PhnG is a bacterial protein of the C-P lyase system, which breaks down phosphonates. The site considered here is mostly a surface of beta strands, bordered by a helix and some loops.

Target sequence: MSNEHPVPSEQTAEQQSRRRWMSVLSKADFPDLDALWGNLPSKPAWTVVRPPEIGMVMVRGRAGGSGGRFNLGEMTVTRCAVQLDDGALGFGYVMGRNKPHAELAAVVDAMMQTPSRRDTLERVLIAPLSLRHDARTDQRGRKAASTKVEFFTVVRGS

Starting minibinder, 94 residues: SIKKILKILVESLGFALSPLVDAKETLEKLYEYAKDEENKKFIIEVAKKEKEKLLKAIEELKEKLGEKTAKIFENSYAGIAIALYNELIEKLEQ

In silico complex, binder last:
Amino acid sequence: MSNEHPVPSEQTAEQQSRRRWMSVLSKADFPDLDALWGNLPSKPAWTVVRPPEIGMVMVRGRAGGSGGRFNLGEMTVTRCAVQLDDGALGFGYVMGRNKPHAELAAVVDAMMQTPSRRDTLERVLIAPLSLRHDARTDQRGRKAASTKVEFFTVVRGS
Amino acid sequence: SIKKILKILVESLGFALSPLVDAKETLEKLYEYAKDEENKKFIIEVAKKEKEKLLKAIEELKEKLGEKTAKIFENSYAGIAIALYNELIEKLEQ
């Protein structure tokens, strides 16, 4: 019973790598992405192929069982497509409504598809963005714990 | 409201390259909703409209940026979505 497989169920290592950097770009803090982008010594020119467009998608919940139940609702996303001056085509899909974020994500996606650029961009842009995302997640956890500690401290000082 | 949900689900297939979209689960949900005849008609209508937008975009890219660029767009962006829309339409029109 697999007639619901128009999308390939198998993904190549290249497709998996691309989904990874697209996910990092999607979730990035735009000021961080913009700053790291600005520091690149060489930037390509590009043409916008599909202008940034805000839309909505249904996101998958984490509830137990596979079987087609969405436990999360709608999520706003912005998408963009660009072509670099060397012909590479890139796609941006970012969380939220930030159109410059989507365009820049598309440019970086196109650049990542050029093998000679990929290792450098991973080191100077993708990995730092991933680490900063993880740090923001950890910082939010620590702030929640810190709030608990401050609450206990206030109660004791009453 | 139900039509809004159906429209978002169908349009989500056009985002199938996105890591935020699960095309398999989106199709499964659409098939579930399509058990109702009015929902099925609306799902087919939206899917055909979205497919035509992609085909038109490929033709426009061919005219503006050439065959090579349009083929890359078709193979990596539009082709996945067109295949999903074709499968959805064919299954529901049985």

Every structure, and every verdict on whether a swap helps, hurts or changes nothing, is computed rather than measured. Each mutant is compared with the parent sequence, the best design so far.

## Ser18 to Asn

Problem: The starting binder has no reliable placement on PhnG, so the contacts of its loop residue Ser18 are unknown. What does Asn do here?

Solution: Computed binding goes down, and Ser18 stays. The mutant cannot be placed reliably either, so no contacts explain the result.

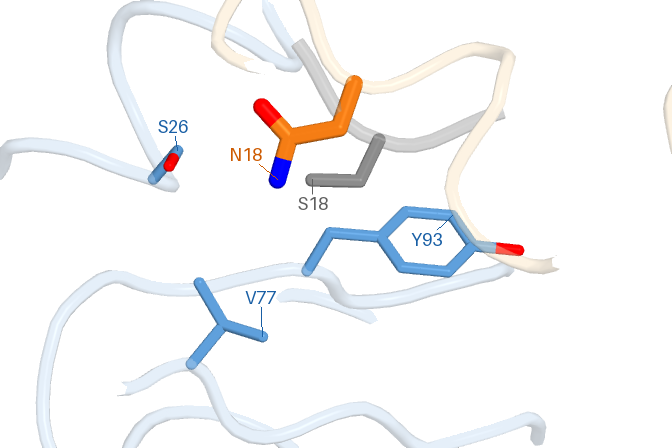
Ser18 to Asn, with the old side chain gray, the new one orange, and target Ser26, Val77 and Tyr93 blue. Throughout, dashed lines are the polar contacts of just the one model drawn; the text counts only contacts that most of the models share.

## Leu61 to Ile

Problem: Leu61, in the binder's third helix, likewise has no known partner. Does its isomer Ile make a difference?

Solution: The mutant outperforms in silico and becomes the parent sequence. The binder now has a credible placement, with Ile61 against target Val49. Branching nearer the backbone may fit that small hydrophobic patch better.

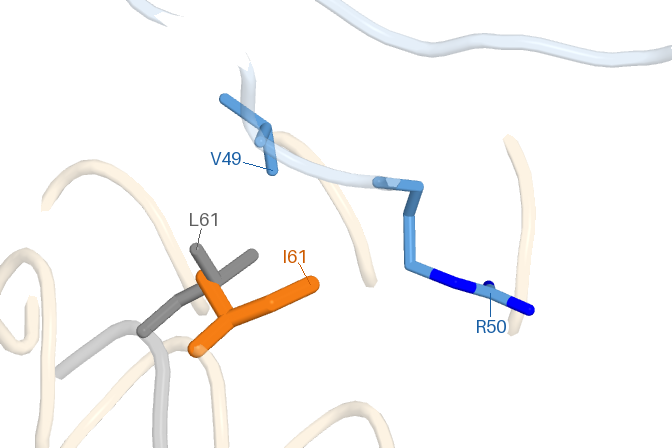
Leu61 to Ile, with target Val49 and Arg50.

## Phe73 to Asp

Problem: Phe73, in the binder's fourth helix, rests on target Arg50, Leu89 and Phe91. How does Asp fare?

Solution: Computed binding goes down sharply, and Phe73 stays. The placement becomes uncertain, probably because a short, charged group cannot cover Leu89 and Phe91, even with an arginine nearby.

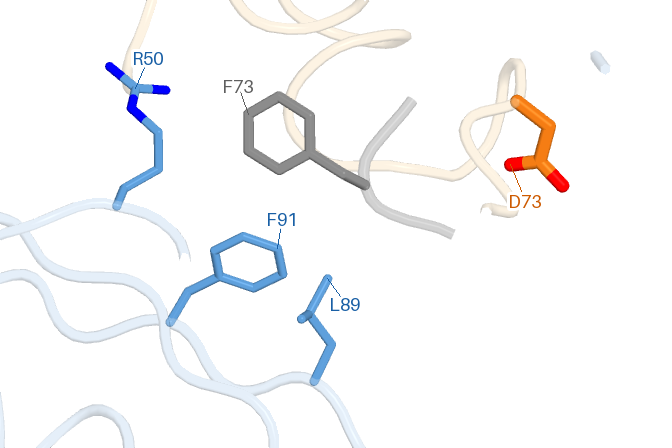
Phe73 to Asp, overlaid on the parent pose, with target Arg50, Leu89 and Phe91.

## Phe73 to Arg

Problem: What if the same ring, lying on target Arg50, Leu89 and Phe91, gives way to Arg?

Solution: This mutant is far inferior by the score and is dropped. No dependable complex emerges. A positive charge likely suits neither the hydrophobic pair nor Arg50.

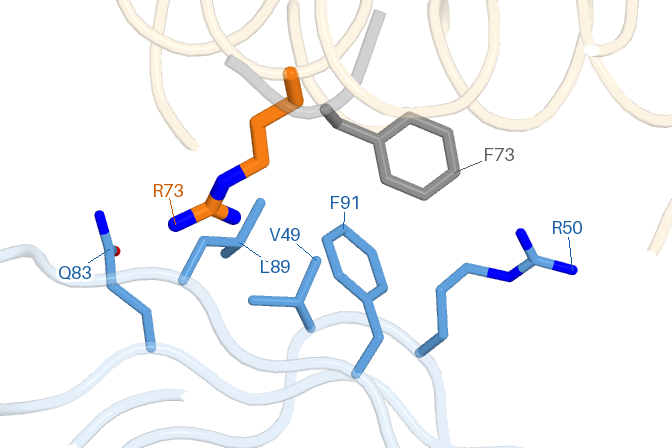
Phe73 to Arg, overlaid on the parent pose, with target Arg50, Leu89 and Phe91.

## Pro19 to Glu

Problem: The binder's loop residue Pro19 leans on Met22 and Ser23 in a target helix. What follows a swap to Glu?

Solution: The predicted effect is negative, so Pro19 remains. The binder loses its defined placement, suggesting that proline's ring supplies useful packing or loop stiffness.

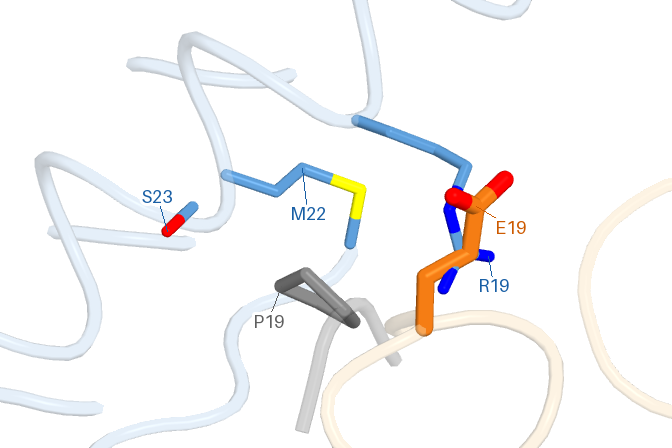
Pro19 to Glu, overlaid on the parent pose, with target Arg19, Met22 and Ser23.

## Ser12 to Ala

Problem: Ser12, in the binder's first helix, touches target Val57 and hydrogen-bonds to the backbone of Met58. How does Ala, a good helix former, compare?

Solution: It underperforms badly in silico, and Ser12 is kept. The mutant has no trustworthy placement. Ala lacks only the hydroxyl, so that hydrogen bond probably anchors the helix to the target strand.

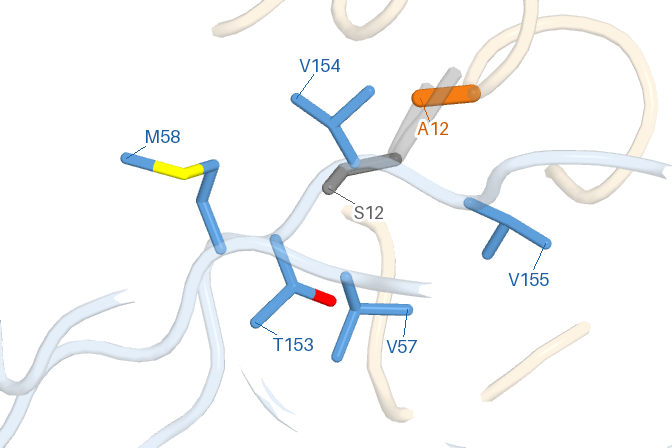
Ser12 to Ala, with target residues including Val57 and Met58.

## Phe15 to Trp

Problem: Phe15, also in the first helix, contacts target Val57, Val77, Arg79 and Tyr93. What happens with the larger Trp?

Solution: Computed binding goes up, and Trp15 is carried forward. It keeps those partners and adds target Gly55 and Thr78, so broader coverage is the likely benefit. The binder also shifts: its Pro19 reaches target Tyr93, while its Lys29 leaves target Phe70.

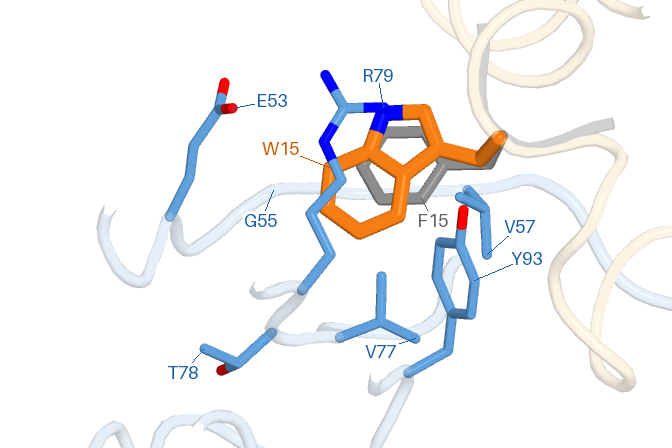
Phe15 to Trp, with target Gly55, Val57, Val77, Thr78, Arg79 and Tyr93.

## Leu54 to Glu

Problem: Leu54, in the binder's third helix, only grazes target Arg50. What does Glu change?

Solution: The mutant is superior by the score and becomes the parent sequence. Glu54 forms a salt bridge with Arg50, the probable source of the gain. Binder Trp15 and Thr69 pick up target Glu53 and Val49, respectively, while Pro19 loses target Tyr93.

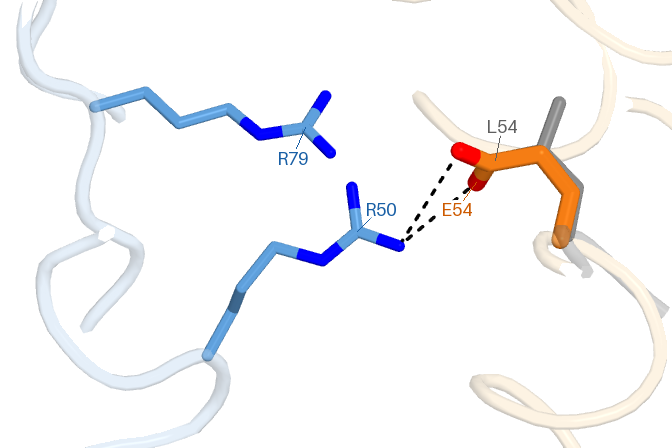
Leu54 to Glu, with target Arg50 and Arg79.

## Ser18 to Asp

Problem: The binder's loop residue Ser18 now lies against target Tyr93. How does Asp perform here?

Solution: The predicted effect is strongly negative, and Ser18 stays. Asp18 finds no lasting partner, and the binder shifts, losing contacts that include Pro19 with target Ser23. Since Asn also fared worse, the position may need a small side chain.

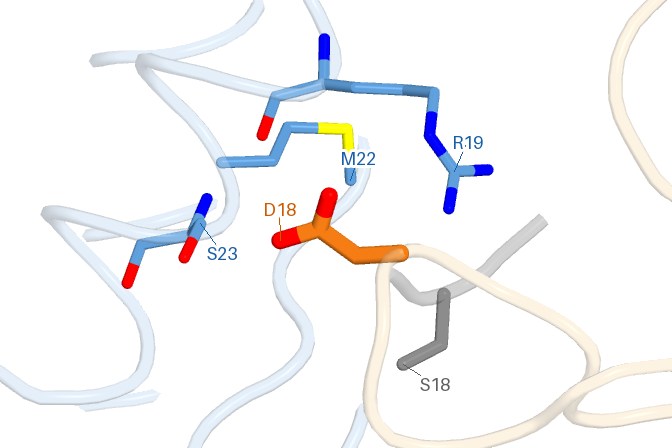
Ser18 to Asp, with the parent binder overlaid on the new pose beside target Arg19, Met22 and Ser23.

## Phe73 to His

Problem: Binder Phe73 currently touches target Val49, Arg50, Leu89 and Phe91. What comes of swapping it for His, another ring?

Solution: Computed binding goes down, so Phe73 remains. His73 touches and hydrogen-bonds to Arg50 but loses the other partners, and binder Tyr77 loses its own bond to Arg50. The new bond apparently cannot repay the lost packing.

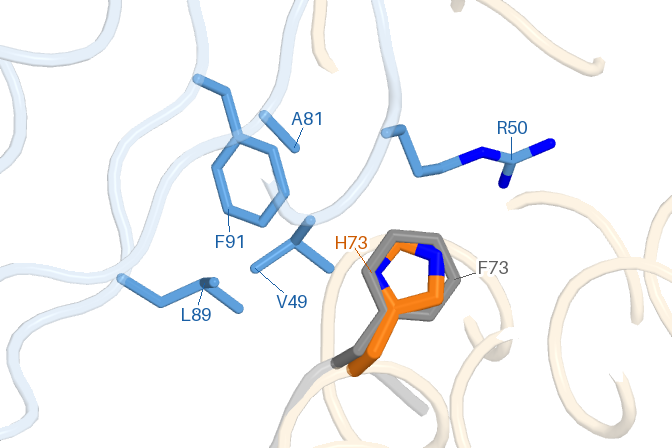
Phe73 to His, with target Val49, Arg50, Leu89 and Phe91.

## Glu54 to Met

Problem: Binder Glu54 pairs with target Arg50. What is the effect of uncharged Met?

Solution: The mutant underperforms in silico, and Glu54 is retained. Met54 merely brushes Arg50, as Leu did, supporting the idea that charge pairing matters here.

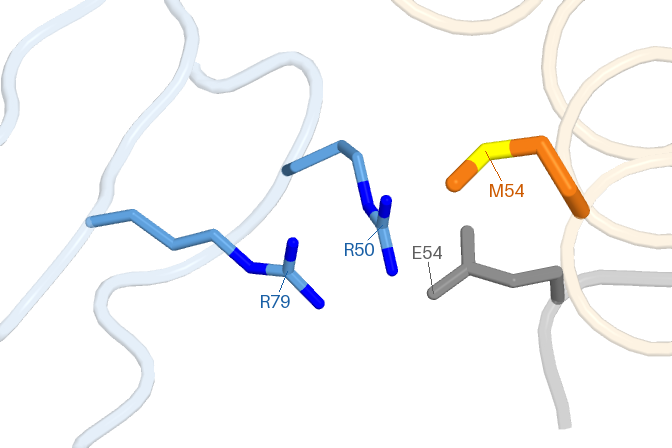
Glu54 to Met, with target Arg50 and Arg79.

## Ala57 to Trp

Problem: Ala57, in the binder's third helix, makes only glancing contact with target Arg50. How does Trp fare?

Solution: It is inferior by the score, so Ala57 stays. Trp57 lies against target Arg50 and Pro51, but binder Phe73 loses Arg50 and Thr69 loses target Val49. The added bulk seems to disturb neighboring contacts.

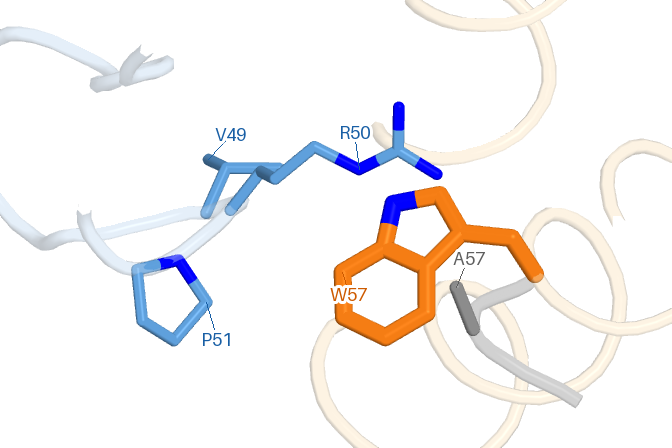
Ala57 to Trp, with target Val49, Arg50 and Pro51.

## Tyr77 to Glu

Problem: Tyr77, in the binder's fourth helix, hydrogen-bonds to target Arg50 and Arg79 and rests against Arg50, Phe91 and Tyr93. What happens with Glu?

Solution: The predicted effect is positive, and Glu77 joins the parent sequence. It forms salt bridges with both arginines, still touches Phe91 and hydrogen-bonds to Tyr93. A carboxylate probably complements this positive patch better than a neutral hydroxyl does.

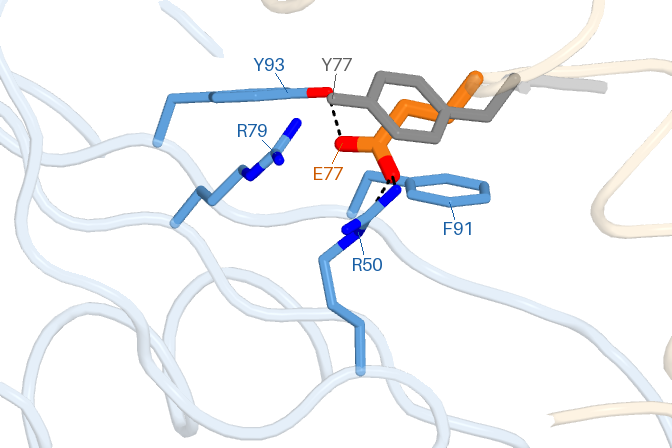
Tyr77 to Glu, with target Arg50, Arg79, Phe91 and Tyr93.

## Glu25 to Asp

Problem: Glu25, in the binder's second helix, forms a salt bridge with target Arg60 and touches Phe70. Does shortening it to Asp matter?

Solution: Computed binding is about the same, and Glu25 stays. Asp25 keeps the bridge but loses Phe70, suggesting that this packing contributes little.

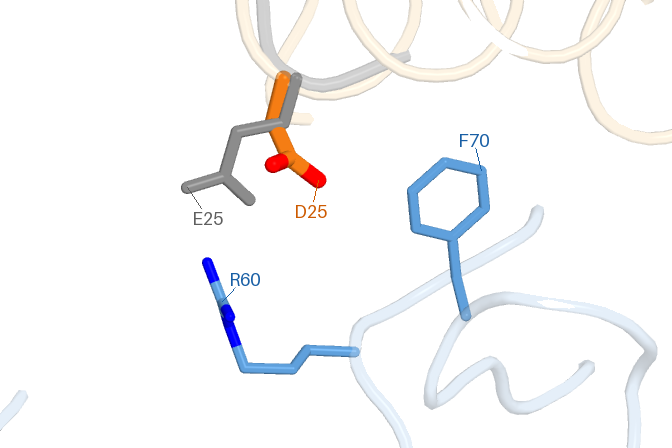
Glu25 to Asp, with target Arg60 and Phe70.

## Phe73 to Ile

Problem: Binder Phe73 now sits against target Arg50 and Phe91. How does Ile compare?

Solution: The two are roughly level by the score, so Phe73 is kept. Ile73 contacts target Arg50, Leu89 and Phe91. Set beside Asp, Arg and His, this suggests that hydrophobic character matters more than an aromatic ring.

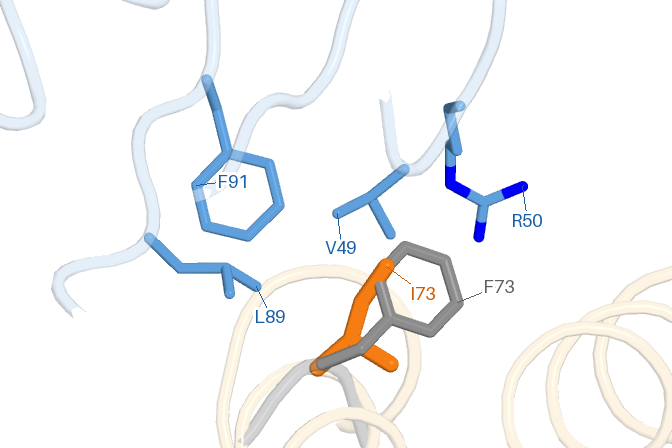
Phe73 to Ile, with target Val49, Arg50, Leu89 and Phe91.

## What the predictions favor

The best design combines Phe15 to Trp, Leu54 to Glu, Leu61 to Ile and Tyr77 to Glu. It far outperforms the start in silico and has a confidently modelled interface.

Best sequence: SIKKILKILVESLGWALSPLVDAKETLEKLYEYAKDEENKKFIIEVAKKEKEKELKAIEEIKEKLGEKTAKIFENSEAGIAIALYNELIEKLEQ

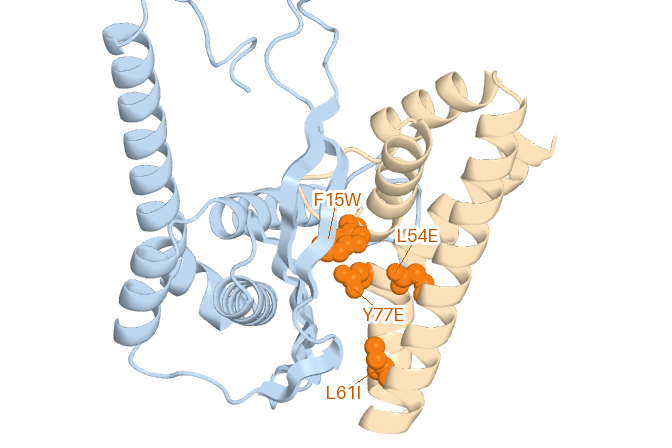
The final complex, with the target pale blue, the binder pale orange and side chains that differ from the start as orange spheres.

In the binder's first helix, the predictions favor Ser12 for bonding to the backbone of target Met58, and a broad Trp15 ring across target Val57, Val77 and Tyr93. In the following loop, they prefer small Ser18 and rigid Pro19.

Further along, they favor hydrophobic side chains: Ile61 against target Val49, and Phe or Ile at binder position 73 against target Phe91. Acidic groups do well where they meet target arginines, with Glu54 at Arg50, Glu77 at Arg50 and Arg79, and either Glu or Asp at position 25 facing Arg60.

The predictions argue against removing the Ser12 hydroxyl, placing Asn or Asp at 18 or Glu at 19, making 54 hydrophobic, crowding 57 with Trp, and putting a polar or charged side chain at 73.